# Reshaping a nanobody against a PqqD family chaperone

The target is a PqqD family peptide modification chaperone from Rathayibacter.

Target sequence: MWQYSGDVAFVESAESVYCLSLIDPQGRVVLLEGSGAEIWRALPERSTEDVIARMESIVGTDVHGLQNAVSVFVEHLHALGFIVEV

Starting nanobody, numbered sequentially along the chain: QVQLQESGGGSVQAGGSLTLSCAASGYTFDELFMGWFRQAPGKENEGVAAITPDGDRTTYADSVKGRFTISRDNAKDTVYLRMNSLKPEDTAIYYCASHPVRRRARFDDTYWGQGTQVTVSS

This is the structural model for those sequences.
């Protein structure tokens, strides 16, 4: 089950999400757009499987490679320290 | 391009208080993500606090929660860090950081101030 890291501040602007982690010594901001922003909004209190199911309800189940794309993106956010597994 | 000027640093005894200020110019302030970072001698730069453009969301490093407060005054184009119950380990150069929250290309980089020294004596 995923949660946003307590080290992250984020804001939505023009349907995109801007994320900053306090643990990045360079203060870099990551921009999440389109389905990336939707995945971000879906993450709290969900497993990766639940995020996939949410994305399928938004974009349909006939999108090729959706499950893998969501899983890779979620693991990337985890590697960047933006989300934590609880 | 965003320009940032910190002020309010200095020396205090442990348990004391300081308030840092950061004046921003060169960009629409209420579209700026603002933060404070610090670097102690021989250590990596670390994030201290951040605040969203409208002030609705703040976050803090665990080491400062309950002691430090970030705030902003969008009428004065200024962000603040109120530091209470200061400890010797808070000794560092404190940097203001800013990031525009627009999709327009050349304004997506993080901008930094020059830094202001905070020294906390035991």
């Amino acid at each position: 089950m995923w949660q946003y890291s307590g080290d992250v501040a984020f804001v939505e602007s023009a349907e995109s999400v801007y994320c900053l982690s306090l643990i990045d010594p360079q203060g870099r901001v990551v921009l999440l757009e389109g389905s990336g922003a939707e995945i971000w909004r879906a993450l709290p209190e969900r497993s990766t499987e639940d995020v996939i199911a949410r994305m399928e309800s938004i974009v349909g189940t006939d999108v090729h490679g959706l499950q893998n794309a969501v899983s890779v993106f979620v693991e990337h956010l985890h590697a960047l320290g933006f989300i934590v597994e609880v | 391009q965003v320009q940032l000027q910190e002020s309010g640093g200095g020396s205090v005894q442990a348990g004391g208080s300081l308030t840092l200020s950061c004046a921003a110019s060169g960009y629409t302030f209420d579209e700026l993500f603002m933060g404070w970072f610090r670097q102690a001698p021989g250590k990596e730069n670390e994030g201290v606090a951040a605040i969203t453009p409208d002030g609705d969301r703040t976050t803090y490093a665990d080491s400062v929660k309950g002691r430090f407060t970030i705030s902003r005054d969008n009428a004065k184009d200024t962000v603040y860090l109120r530091m209470n119950s200061l400890k010797p380990e808070d000794t560092a150069i404190y940097y203001c950081a800013s990031h525009p929250v627009r999709r327009r290309a050349r304004f997506d980089d993080t901008y930094w101030g020059q830094g202001t020294q905070v020294t906390v004596s035991s």

All structures and binding outcomes here are computed predictions, and none has been tested by experiment.

## Trial 1: Thr59Val + Val101Arg

If the binder undergoes Thr59Val + Val101Arg, its complex with the target is predicted to form far less readily. In the starting design, Thr59 in CDR2 hydrogen-bonds to the backbone of target Gly6 and rests against Val8, Ala9 and Leu22. Binder Val101, in CDR3, meets the target's Val11 and Tyr18.

The replacements remove a hydroxyl and put a long, charged side chain at a hydrophobic contact. Either could hurt, but the variant cannot be placed reliably on the target. The starting design remains the incumbent.

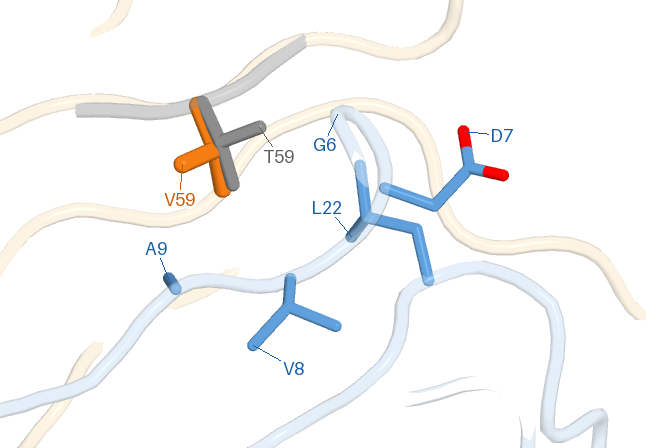
Thr59Val overlaid on the earlier pose, with the old side chain in gray, the new one in orange, and target residues including Gly6, Val8 and Leu22 in blue. These views use one predicted model apiece and draw its polar contacts as dashes; only those that persist from model to model count as bonds in the text.

## Trial 2: Thr52Ile

All told, the Thr52Ile variant is predicted to bind more strongly. Threonine at this CDR2 position only grazes the target's Phe10 and Val11, whereas isoleucine settles against Val11.

Isoleucine keeps threonine's branched shape but is longer and nonpolar, which probably suits this hydrophobic stretch of target strand. The gain comes even though binder Thr59 loses its hydrogen bond to target Gly6. Thr52Ile is carried forward.

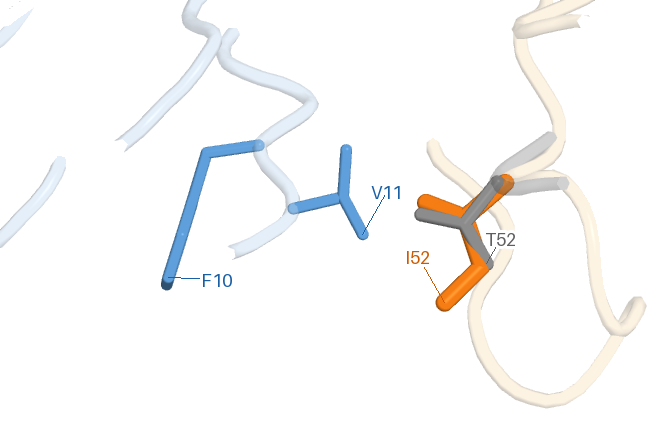
Thr52Ile beside target Phe10 and Val11.

## Trial 3: Ala50Thr

The Ala50Thr replacement leads to a large loss of predicted affinity. Ala50, in CDR2, sits just within reach of the target's Ala9, Leu20 and Leu22. Threonine presses against Ala9, while binder Phe33 loses target Phe10 and binder Thr59 loses target Asp7.

The larger, more polar side chain may disturb the packing around it. A backbone hydrogen bond gained between binder Arg102 and target Tyr18 does not make up the difference, and Ala50 stays.

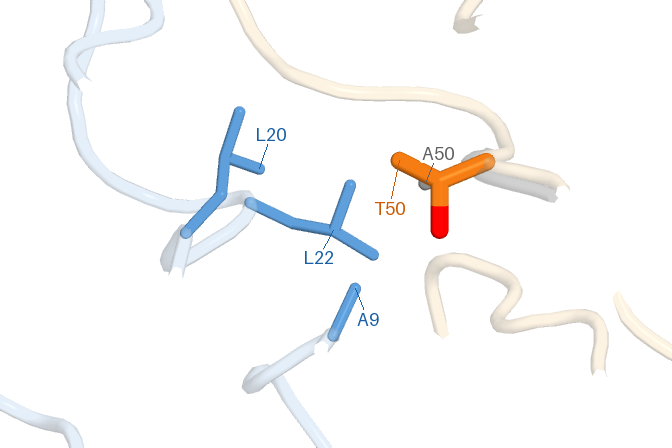
Ala50Thr with target Ala9, Leu20 and Leu22.

## Trial 4: Ile52Val + Arg57Thr

A quick look at Ile52Val + Arg57Thr: the pair seems to hurt predicted binding. Val52 still reaches target Val11, but shortening CDR2's Arg57 to threonine gives up its contact with target Phe10. Binder Thr59 regains its hydrogen bond to target Gly6 and leaves Asp7.

Arginine's long side chain can lie along an aromatic ring, so losing that contact is a plausible cause, though the smaller residue at 52 may also contribute. Neither replacement is kept.

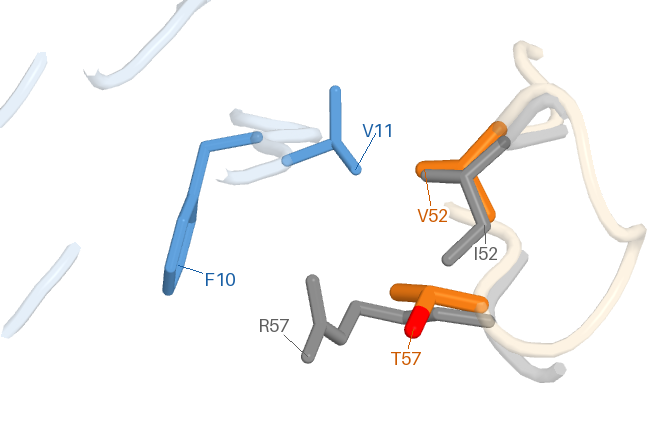
Ile52Val + Arg57Thr near target Phe10 and Val11.

## Trial 5: Thr110Val

With Thr110Val, the binder is expected to bind less tightly. Thr110, in CDR3, hydrogen-bonds to the backbone of Gly27 in a target loop. Valine has nearly the same shape without the hydroxyl, and it only brushes Gln26, Gly27 and Arg28 of that loop.

This points to the hydroxyl as the useful feature. Backbone hydrogen bonds appear from binder Arg102 to target Tyr18 and from binder Phe107 to target Val29, but they do not compensate. Thr110 stays.

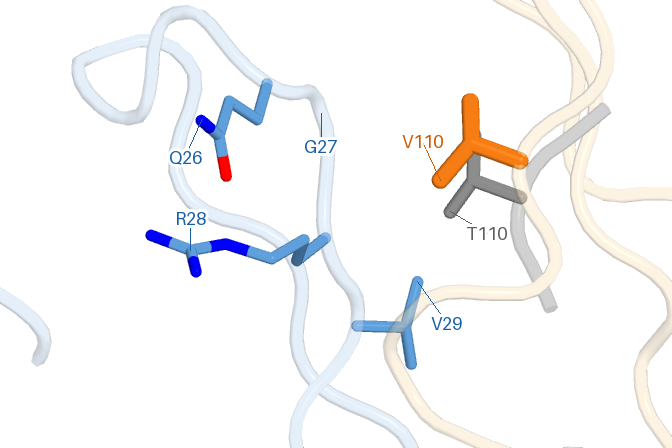
Thr110Val alongside target Gln26, Gly27, Arg28 and Val29.

## Trial 6: Phe33Asp + Thr59Ala

Following Phe33Asp + Thr59Ala, predicted affinity falls far below the incumbent's. Phe33, in CDR1, covers the target's Ala9, Phe10, Val11 and Leu20. In the incumbent, Thr59 lies against target Asp7, Val8, Ala9 and Leu22 and hydrogen-bonds to the Val8 backbone.

No dependable bound arrangement emerges for the variant. Burying aspartate's charge on a hydrophobic patch is likely costly, and alanine offers less surface than threonine, but their effects cannot be separated. Both are dropped.

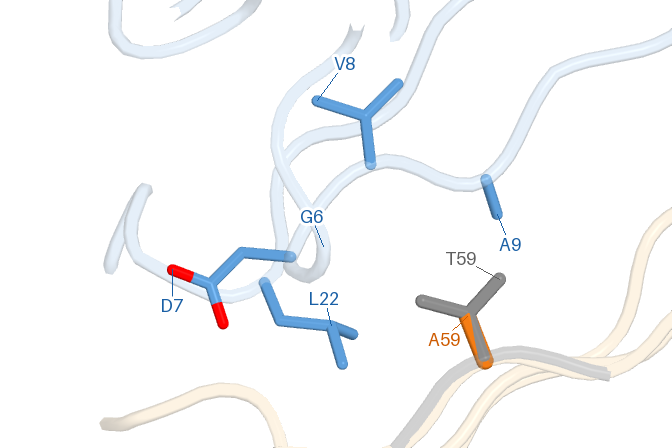
Thr59Ala overlaid on the earlier pose, near target Asp7, Val8, Ala9 and Leu22.

## Trial 7: Phe33Tyr

If the binder takes on Phe33Tyr, the complex is expected to form much less readily. The only addition is a hydroxyl on the ring that contacts target Ala9, Phe10, Val11 and Leu20, yet the binder's placement becomes uncertain.

There may be no room for the extra atom, or it may have to shed water without finding a hydrogen-bond partner. The incumbent keeps Phe33.

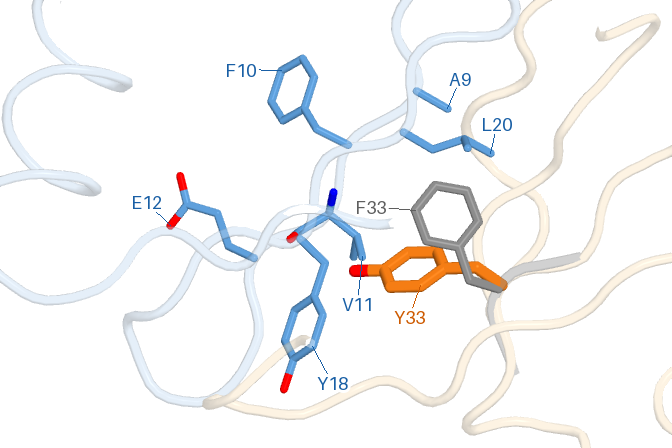
Phe33Tyr overlaid on the earlier pose, among target residues including Ala9, Phe10, Val11 and Leu20.

## Trial 8: Ile52Thr + His99Lys

Overall, the Ile52Thr + His99Lys variant is predicted to bind far more weakly. In the incumbent, Ile52 meets target Val11, and His99 in CDR3 sits against target Tyr18 and Val29. The variant's modelled position is too uncertain to read contacts from.

Returning to Thr52 undoes the earlier gain, while lysine puts a flexible, charged chain in place of a compact ring. Lysine's own share of the loss is not isolated, and the incumbent stands.

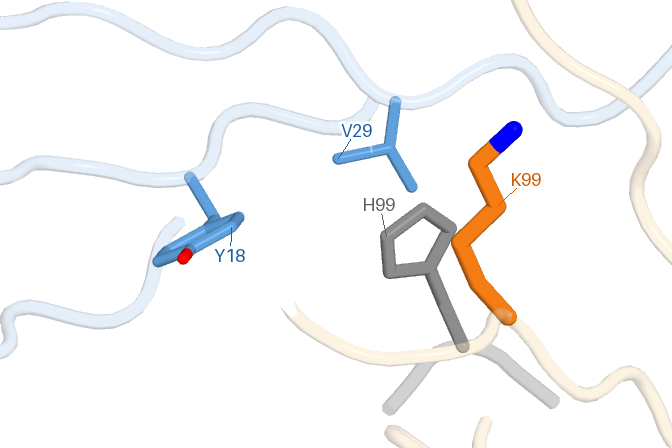
His99Lys next to target Tyr18 and Val29.

## Trial 9: Thr59Val + His99Phe

The Thr59Val + His99Phe variant shows a large predicted affinity loss. Val59 preserves the contacts with target Asp7, Val8, Ala9 and Leu22 but lacks the hydrogen bond to the Val8 backbone. Phe99 keeps target Val29 and loses Tyr18.

Both replacements make the binder more hydrophobic, yet each gives up an interaction. Either could account for the result, and neither is carried forward.

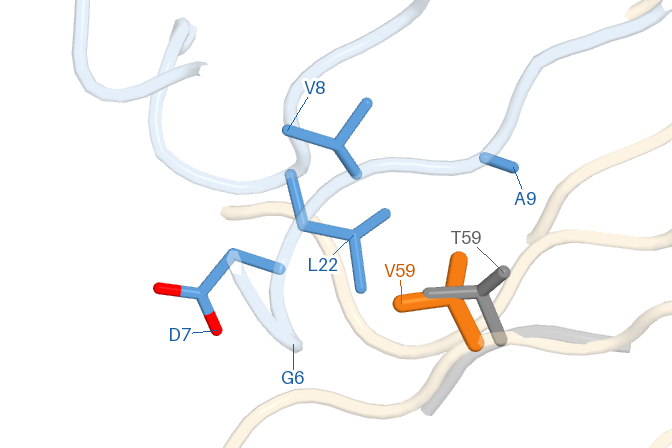
Thr59Val with target Asp7, Val8, Ala9 and Leu22.

## Trial 10: Ile52Thr + Ala105Leu

In brief, Ile52Thr + Ala105Leu appears to hurt modelled binding badly. The first replacement again removes the isoleucine that meets target Val11. The second enlarges a CDR3 alanine that only skims target Leu31.

Leucine could in principle extend that hydrophobic contact, but it could also crowd the loop. With no trustworthy bound structure, its effect remains unclear. The incumbent is unchanged.

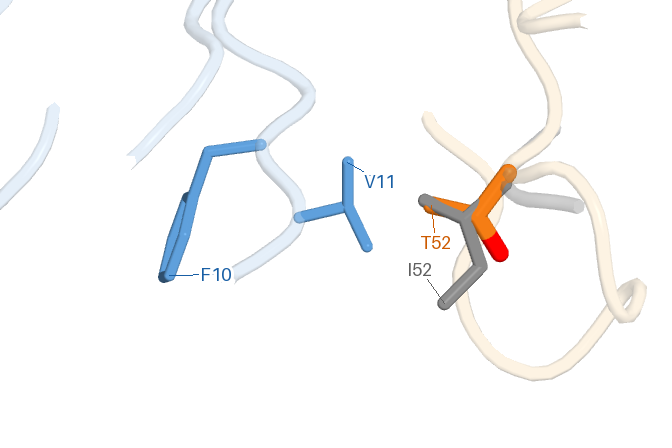
Ile52Thr beside target Phe10 and Val11.

## Trial 11: Arg57Ile + Arg103Ile

With Arg57Ile + Arg103Ile, the binder is expected to bind much less tightly. Binder Arg57 lies against target Phe10, and Arg103 in CDR3 makes a backbone hydrogen bond with target Tyr18. The variant finds no well-defined position on the target.

Isoleucine is shorter and branches close to the backbone, so it might fall short at 57 or alter the loop's shape at 103. The pair also removes positive charge facing a target that is acidic overall. Both arginines stay.

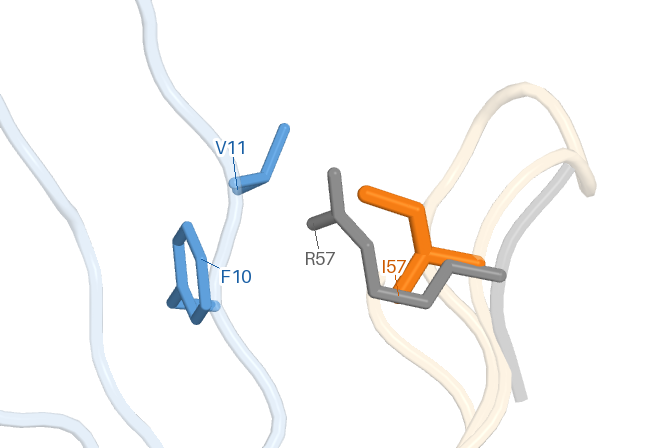
Arg57Ile near target Phe10 and Val11.

## Trial 12: Thr59Ile

Following Thr59Ile, predicted affinity is roughly maintained relative to the incumbent. Isoleucine keeps target Val8, Ala9 and Leu22 but gives up Asp7 and the hydrogen bond to Val8.

Other contacts shift too. Binder Phe33 reaches target Val29, and binder Arg102 and Phe107 gain backbone hydrogen bonds to target Tyr18 and Val29. Meanwhile, binder Asn45, Ile52 and Trp112 lose packing against target Pro25, Val11 and Gly27, respectively. These changes may cancel out, so the hydroxyl at 59 appears dispensable in this setting. With no clear gain, Thr59 stays.

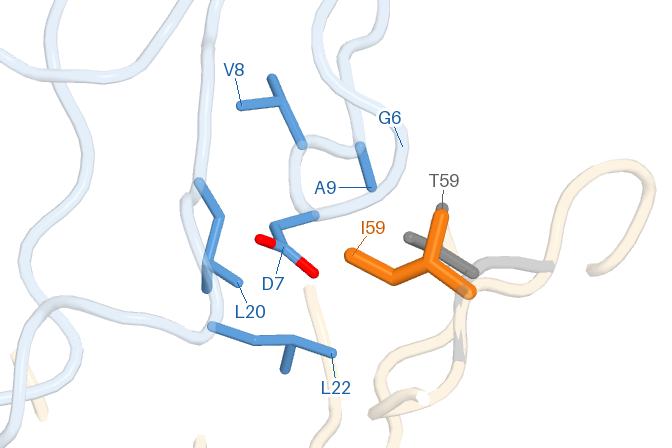
Thr59Ile among target residues including Asp7, Val8, Ala9 and Leu22.

## Trial 13: Thr59Trp + His99Phe

If the binder undergoes Thr59Trp + His99Phe, the complex is predicted to form far less readily. Trp59 retains a hydrogen bond to the target's Val8 backbone and contacts Val8, Ala9 and Phe10, leaving Asp7 and Leu22. Phe99 again holds target Val29 without Tyr18.

Binder Pro53 also loses target Val11, and binder Trp112 loses target Gln26, suggesting that added bulk shifts the fit. His99Phe now features in two large losses, which makes it suspect, although it is paired both times. The incumbent stands.

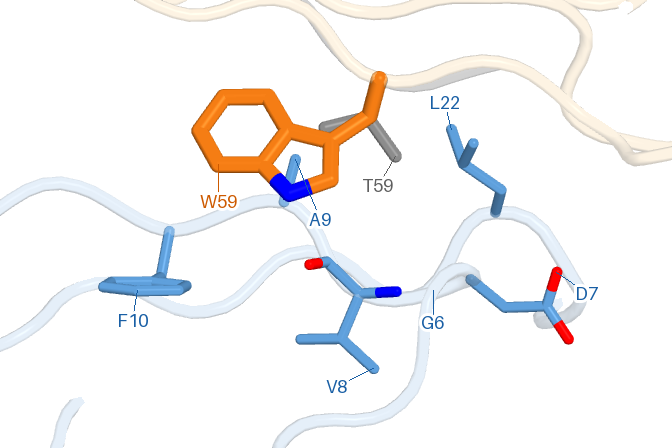
Thr59Trp with target residues including Val8, Ala9, Phe10 and Leu22.

## Trial 14: Ile52Phe + Asp108Trp

All told, the Ile52Phe + Asp108Trp variant is computed to bind far more weakly. Binder Ile52 fits against target Val11, while Asp108 in CDR3 has no consistent contact with the target.

The variant's binding geometry is unresolved. A phenyl ring may be too large at 52, or tryptophan may reshape CDR3, since a residue can support a loop without touching the target. Neither replacement is kept.

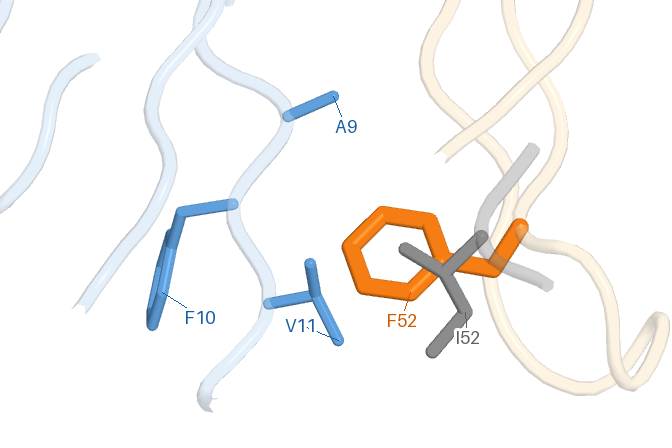
Ile52Phe beside target Ala9, Phe10 and Val11.

## Trial 15: Arg104Asn + Phe107Ile

The Arg104Asn + Phe107Ile variant brings a gain in predicted affinity. In the incumbent, neither CDR3 residue touches the target consistently. Asn104 remains out of contact, but Ile107 nestles against the target's Val29 and Val30, and binder Arg102 gains a backbone hydrogen bond to target Tyr18.

A branched aliphatic side chain meeting valines is an appealing explanation, though Asn104 could help indirectly through loop shape. Both replacements join Thr52Ile in the new incumbent.

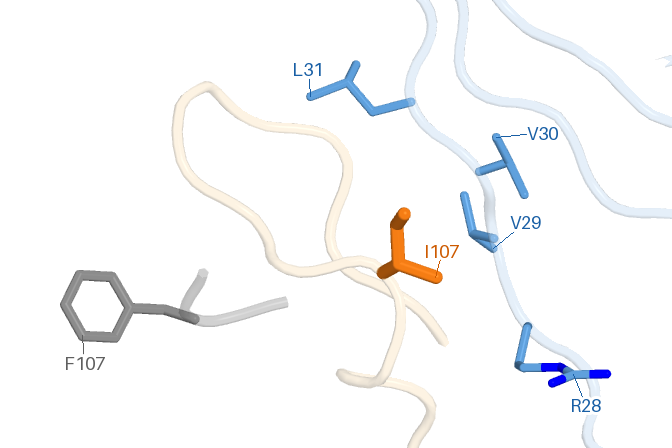
Phe107Ile, with the old binder overlaid on the new pose, near target Arg28, Val29, Val30 and Leu31.

## Trial 16: Phe33Ile

A quick look at Phe33Ile: it seems about neutral for predicted binding. Where phenylalanine spans target Ala9, Phe10, Val11 and Leu20, isoleucine keeps only Val11. Elsewhere, binder Thr59 picks up target Leu22.

The contacts do not readily explain why so much lost packing costs so little. Set beside Phe33Tyr, tested in an earlier incumbent, the result suggests that being nonpolar matters more here than being aromatic. Phe33 is retained.

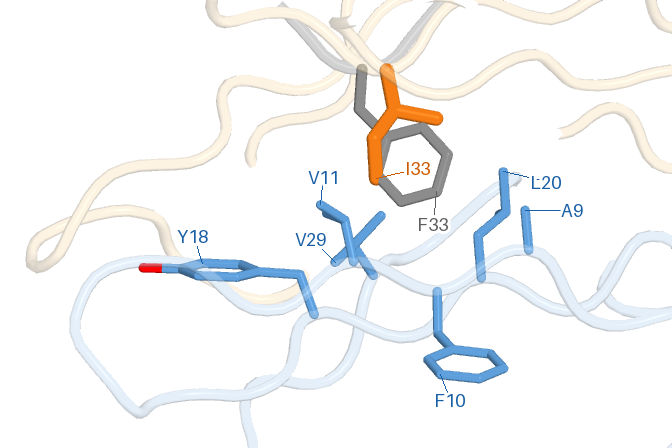
Phe33Ile among target residues including Ala9, Phe10, Val11 and Leu20.

## The final design

The best design carries Thr52Ile + Arg104Asn + Phe107Ile. It is predicted to bind far better than the starting nanobody, with moderate confidence in the modelled interface.

Final sequence: QVQLQESGGGSVQAGGSLTLSCAASGYTFDELFMGWFRQAPGKENEGVAAIIPDGDRTTYADSVKGRFTISRDNAKDTVYLRMNSLKPEDTAIYYCASHPVRRNARIDDTYWGQGTQVTVSS

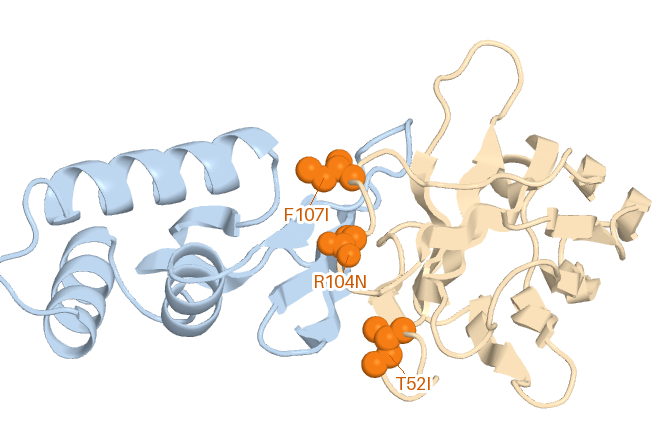
The final complex, with the target in pale blue, the binder in pale orange, and the side chains from Thr52Ile + Arg104Asn + Phe107Ile as orange spheres.

## What this target wants from a binder

The predictions favor well-fitted nonpolar side chains over the target strands bearing Ala9, Phe10, Val11, Tyr18 and Leu20. Binder Phe33, Ile52, Pro53 and Val101 cover this surface. Isoleucine at 52 is the only improvement isolated by a single replacement, and isoleucine is also tolerated at 33 and in place of Thr59. Binder Ile107, favored together with Asn104, extends the packing to target Val29 and Val30.

Around that patch, the models favor hydrogen bonds to the target's backbone. Binder position 110 does better with a hydroxyl for target Gly27. Binder Arg57 bonds to target Phe10 in the final design, and framework residues Asn45 and Gly47 bond to target Pro25 and Leu22. The framework's Phe37 and Trp112 lean on the same target loop, though no trial tests these framework positions.

The clearest things to avoid are tyrosine at binder position 33, threonine in place of the small Ala50, and valine at 110. Keeping binder Arg57, His99, Val101 and Arg103 and avoiding large aromatics at 52 and 59 also looks prudent, but those predictions rest on paired replacements.